The surface covered by this nanobody, on polycomb group RING finger protein 1, consisted of a short helix and the loops beside it, with cysteines and other nonpolar side chains lying among polar and charged ones. Every structure and every statement about binding that follows came from computational prediction, and none was measured.

The target sequence was: MCLVRQEEVKVKMKELNEHIVCCLCAGYFIDATTITECLHTFCKSCIVKYLQTSKYCPMCNTKIHETQPLLNLKLDRVMQDVVYKLVPGLQE

The starting nanobody was: QVQLQESGGGLVQPGGSLRLSCAASGDFSSNSIVGWYRQAPGHQRELVAVKFSENVAVYTESVKGRFTISRDNARKMVYLQMNSLKPEDTAVYYCNALPRPRGGGYYGEYDYWGQGTQVTVSS

Residues are numbered sequentially along each chain, without an antibody numbering scheme. At the start, the binder's CDR2 lay over target Leu24, Cys25, Cys46 and Tyr50. Side chains from CDR1 and CDR3 met target Lys49, and framework Leu47 rested against target Gln52 and Thr53. Each variant was made from the incumbent, the best design so far, and compared with it. All changes refer to binder residues.

Arg100Lys/Gly105Asp altered CDR3, where the arginine had grazed target Cys25, Tyr28, Ile30 and Cys43, and the glycine had brushed Ile30, Leu90 and Glu92. Computed binding went down. The lysine packed on target Cys43 and the aspartate found no steady partner, while binder Ile33 and Tyr37 gained contacts on the helix. These contacts did not explain the loss, though an acid near target Glu92 may have been unfavorable.

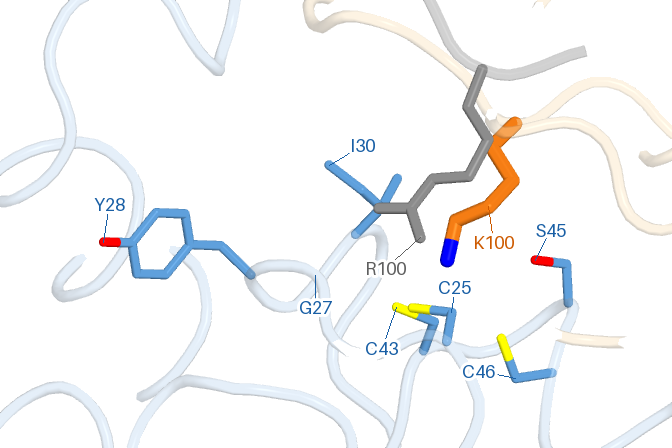
Arg100Lys is shown near target Cys25, Tyr28, Ile30 and Cys43, with the old side chain gray, the new one orange and target residues blue. These views use one predicted model apiece and draw its polar contacts as dashes; some don't hold up in repeat predictions, and the text doesn't count them.

Phe52Lys replaced the CDR2 ring that packed on target Leu24, Cys46, Lys49 and Tyr50. Predicted binding was sharply reduced, and the complex could not be modelled with confidence. The change probably removed a broad nonpolar contact while forcing a positive charge beside target Lys49.

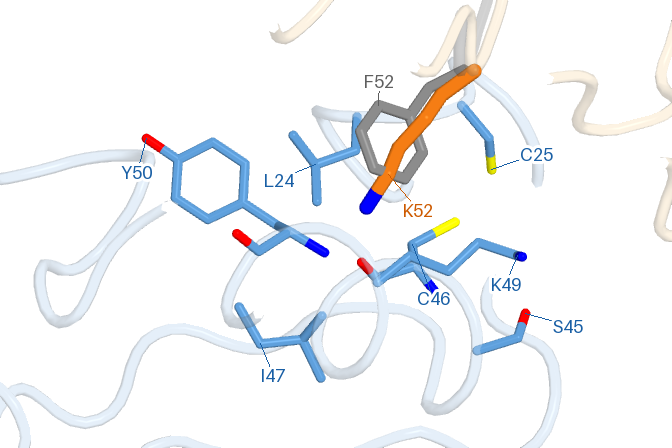
Phe52Lys, laid onto the incumbent's pose, is shown with target Leu24, Cys46, Lys49 and Tyr50.

In Gly104Leu/Asp111Ser, the CDR3 glycine had only skimmed target Leu90, whereas the aspartate had formed a salt bridge with target Lys49. The pair came out far behind in the prediction, with no reliable binding geometry. Losing the salt bridge was a plausible cause, but leucine could also have restricted a loop that needed glycine's flexibility.

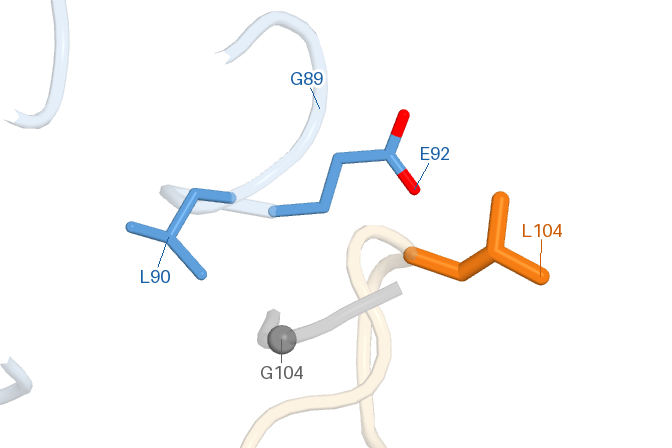
Gly104Leu, placed on the incumbent's pose, appears beside target Gly89, Leu90 and Glu92.

Arg100Glu/Asp111Leu reversed the charge that lay lightly against target Cys25, Tyr28, Ile30 and Cys43, and replaced the same partner of Lys49. This combination was expected to hurt badly, and no convincing complex emerged. Leucine could not pair with the lysine's charge. A second large loss involving Asp111 pointed toward its salt bridge, although the aspartate was never changed alone.

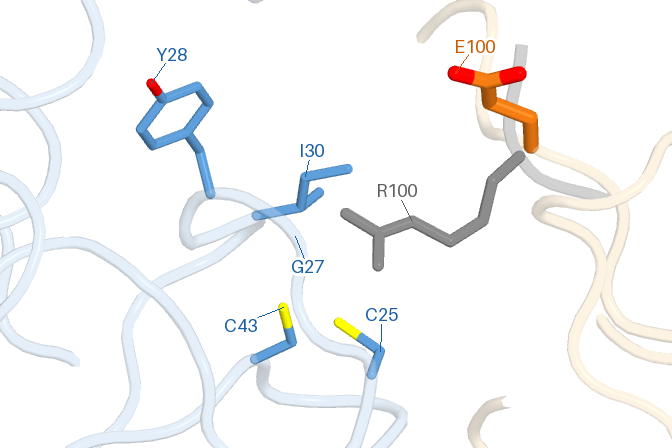
Arg100Glu is superimposed on the incumbent's pose near target Cys25, Tyr28, Ile30 and Cys43.

Val58Ser changed a CDR2 residue that packed on target Tyr50. Predicted binding was improved, and this variant became the incumbent. Serine kept the tyrosine contact and added a hydrogen bond to target Thr53, while binder Arg100 settled against Cys25. A small hydroxyl side chain apparently suited this spot, where the target offered both a ring to rest on and a polar partner that valine's side chain could not use.

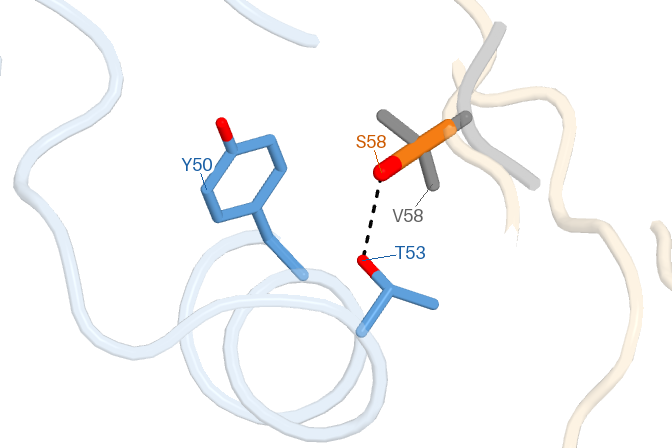
Val58Ser is shown with target Tyr50 and Thr53.

Ile33Met/Ser58Arg changed the CDR1 isoleucine that packed on target Lys49, together with the serine that now contacted Tyr50 and Thr53. Computed binding fell steeply, leaving the binder without a dependable placement. Arginine may have been too large for the serine's niche, and methionine may have fitted less well than branched isoleucine, but their effects could not be separated.

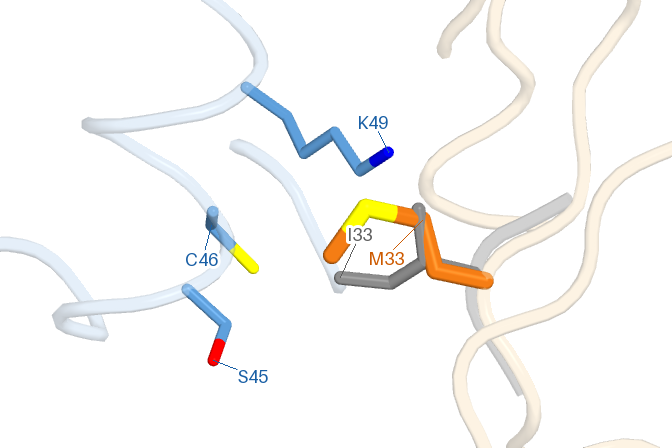
Ile33Met is shown near target Ser45, Cys46 and Lys49.

Glu109Asp shortened a CDR3 side chain that had no steady contact with the target. Predicted binding was essentially unchanged, and the incumbent stayed. The aspartate lay near the like charge of target Asp31, evidently at little cost, perhaps because solvent screened the two acids.

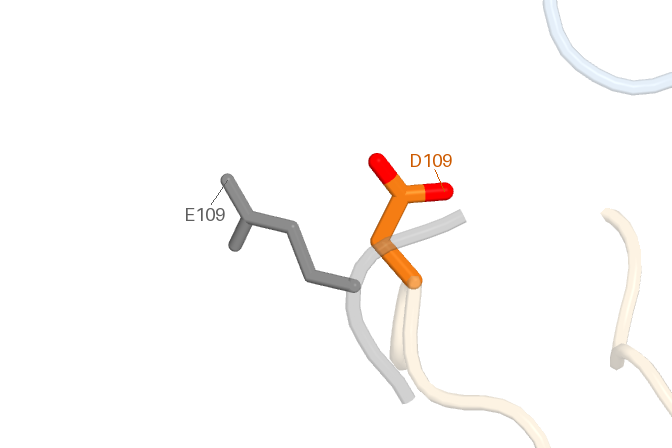
Glu109Asp is shown with the old binder laid onto the new pose and no target residue close enough to draw.

Gly103His added a side chain where CDR3 had formed a backbone-to-backbone hydrogen bond with target Leu90. The variant came out level in the prediction and was not kept. Histidine packed on target Gln91 and Glu92 and hydrogen-bonded to their backbone, while binder Tyr107 reached Ile30 and Asp31. Contacts at the end of the target chain, which is likely to be mobile, may have been worth little.

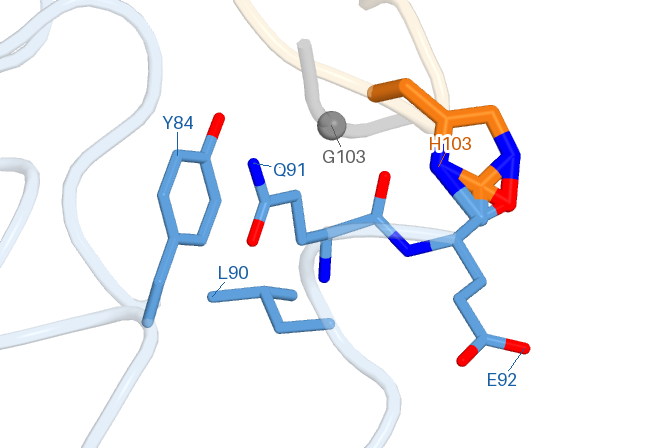
Gly103His is shown with target Tyr84, Leu90, Gln91 and Glu92.

Ile33Pro/Gly105Tyr replaced the isoleucine against target Lys49 and a glycine that had no lasting contact in the incumbent. Predicted binding dropped heavily, and the models gave no trustworthy arrangement. Proline removes a backbone hydrogen-bond donor and may have distorted CDR1, while tyrosine may have crowded or stiffened CDR3. Either could have been responsible.

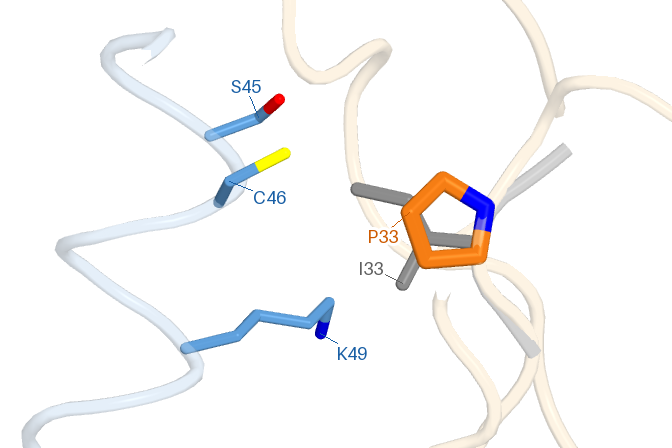
Ile33Pro, laid onto the incumbent's pose, appears with target Ser45, Cys46 and Lys49.

Leu98Glu/Tyr107Asn changed two CDR3 residues, a leucine that packed on target Lys49 and a tyrosine with no steady partner. The pair came out ahead in the prediction and was carried forward with Ser58 as the new incumbent. Glutamate formed a salt bridge with Lys49 and a hydrogen bond to target Ser45, whereas asparagine made no steady contact. Binder Leu47 gained packing on Lys49, and binder Tyr37 lost a hydrogen bond to it. The glutamate was the likelier source of the gain, since it complemented a charge that leucine could only lie against, but neither change was tested alone.

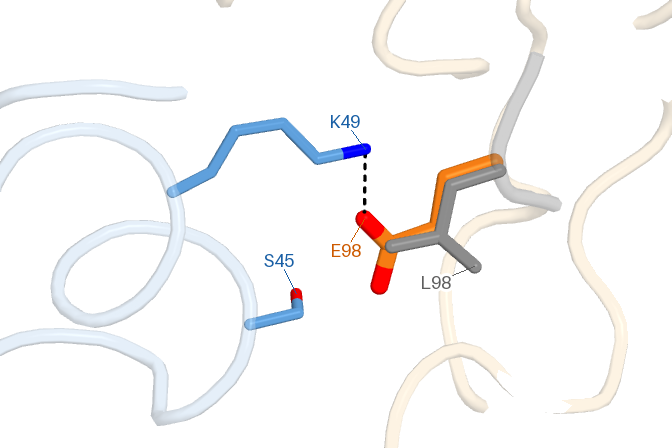
Leu98Glu is shown with target Ser45 and Lys49.

Phe52Leu put a smaller hydrophobic residue in place of the ring against target Leu24, Cys46, Lys49 and Tyr50. The change was expected to hurt severely, and the binder could no longer be positioned with confidence. Nonpolar character alone was apparently insufficient, suggesting that the patch needed the size and flat face of phenylalanine.

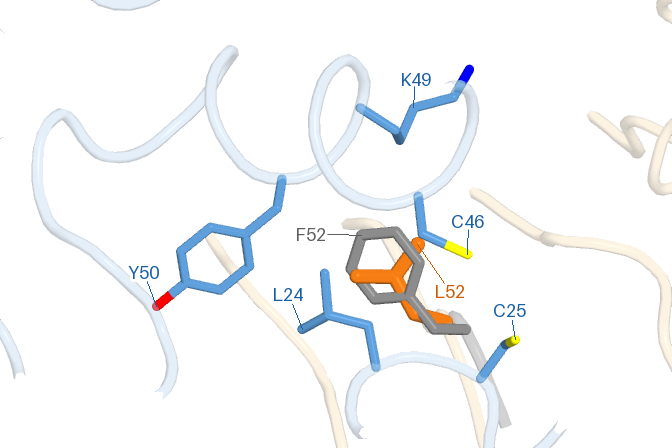
Phe52Leu is shown among target Leu24, Cys25, Cys46, Lys49 and Tyr50.

Phe52Met/Tyr106Arg replaced that ring again, along with a CDR3 tyrosine that packed on target Lys44. Computed binding went far down. Methionine kept contact with target Leu24, Cys46 and Lys49 but missed Tyr50, and arginine only grazed Gln91 and Glu92. The binder also lost Leu47's packing on Lys49 and Glu98's hydrogen bond to Ser45. The missing ring was the likeliest cause, given the other results at position 52, although the arginine could have contributed.

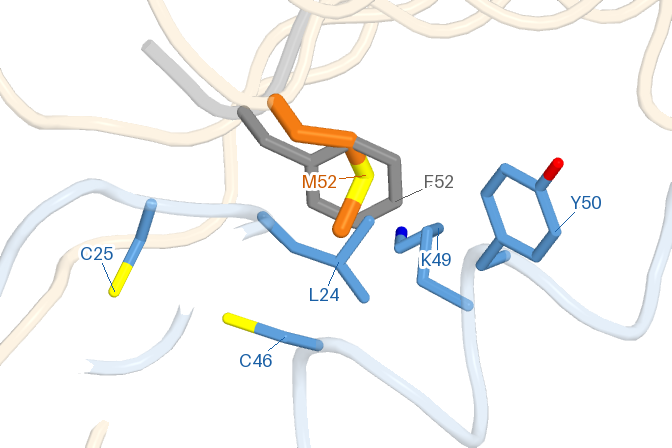
Phe52Met is shown among target Leu24, Cys25, Cys46, Lys49 and Tyr50.

Asn96Arg altered a residue at the base of CDR3 that had hydrogen-bonded to target Lys49 at the start but now made only slight contact with it. Predicted binding was greatly reduced. Arginine brought a positive charge close to the lysine, and the binder shifted. Its Ile33 gained packing on Lys49, but its Leu47 lost that contact, and the hydrogen bonds from Glu98 to target Ser45 and from Arg100 to the target Tyr28 backbone disappeared. Repulsion and added bulk probably disrupted the arrangement around the lysine.

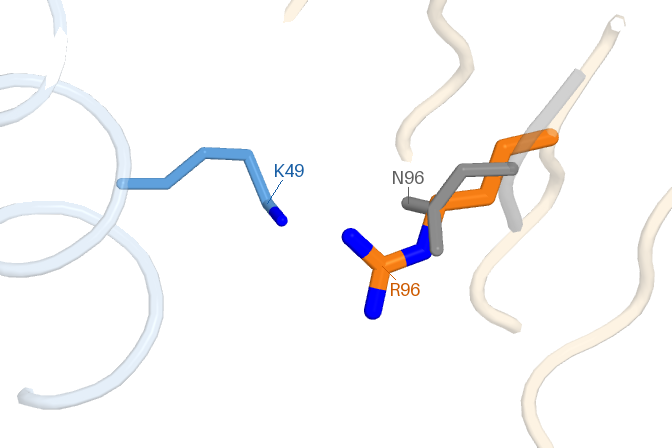
Asn96Arg is shown beside target Lys49.

Tyr106His exchanged the ring that packed on target Lys44 for a smaller one. Computed binding stayed about the same, so the incumbent remained. Histidine only brushed target Glu92, and binder Arg100 lost its hydrogen bond to the Tyr28 backbone. Neither that bond nor the packing on Lys44 seemed essential.

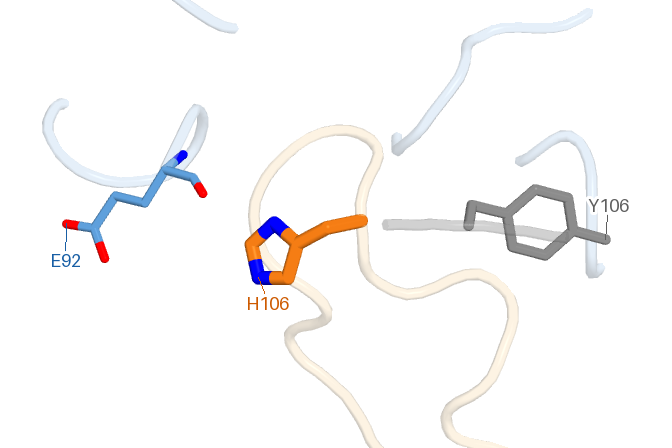
Tyr106His is shown near target Glu92, with the old binder laid onto the new pose.

Pro101Ala removed a CDR3 proline that packed on target Ile30. The prediction showed no clear difference, and the change was not retained. Alanine made no steady contact, suggesting that this peripheral packing contributed little.

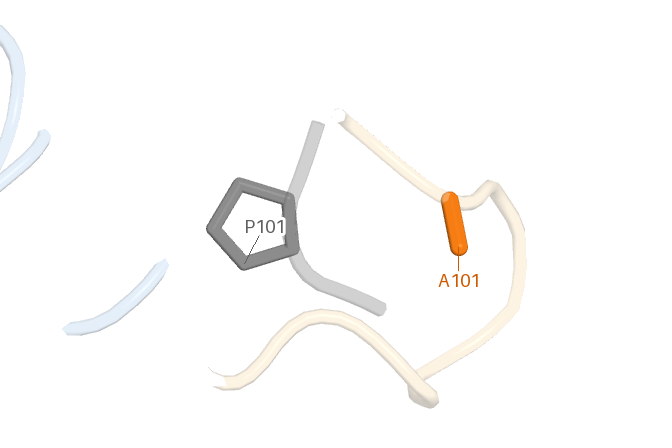
Pro101Ala is shown with the old binder laid onto the new pose and no target residue within drawing range.

Tyr59Ser trimmed a CDR2 side chain at a position that had just reached target Thr53. Predicted binding held level, leaving the incumbent in place. Serine made similarly faint contact, binder Thr60 gained packing on Thr53, and binder Pro101 lost its packing on Ile30. The ring had probably done little at the interface.

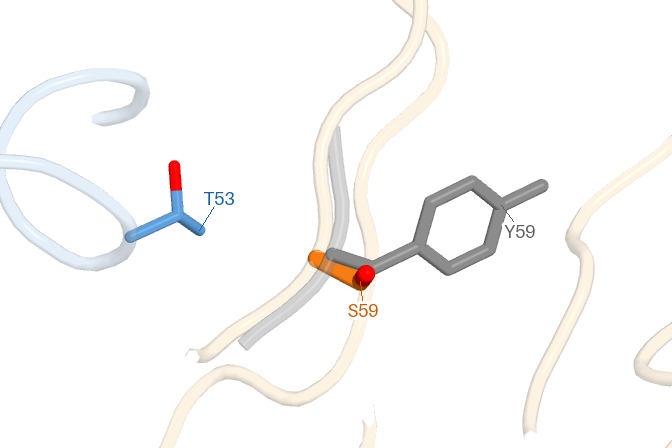
Tyr59Ser is shown with target Thr53.

The best design overall carried Val58Ser/Leu98Glu/Tyr107Asn. It came out far ahead of the starting nanobody in the prediction, although its modelled interface was only moderately confident.

Its sequence was: QVQLQESGGGLVQPGGSLRLSCAASGDFSSNSIVGWYRQAPGHQRELVAVKFSENVASYTESVKGRFTISRDNARKMVYLQMNSLKPEDTAVYYCNAEPRPRGGGYNGEYDYWGQGTQVTVSS

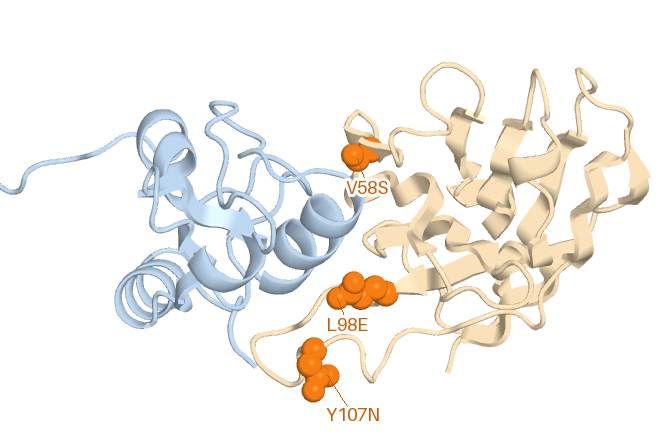
The final complex is shown with the target pale blue, the binder pale orange and the side chains that differ from the start as orange spheres.

The predictions favored a binder built around the target helix and its neighboring Leu24 loop. Phenylalanine at binder position 52 covered target Leu24, Cys46, Lys49 and Tyr50, with binder Ser53 and Val56 contacting Leu24 alongside it. A small hydroxyl side chain at position 58 served both Tyr50 and Thr53. Target Lys49 appeared best matched by acids at binder positions 98 and 111, with binder Leu47 and Val50 packing against it. Binder positions 59, 101, 103, 106 and 109 each tolerated a change without predicted gain. The models argued against losing the ring at position 52 or bringing positive charge near target Lys49 and, less conclusively, against replacing binder Ile33 or Asp111.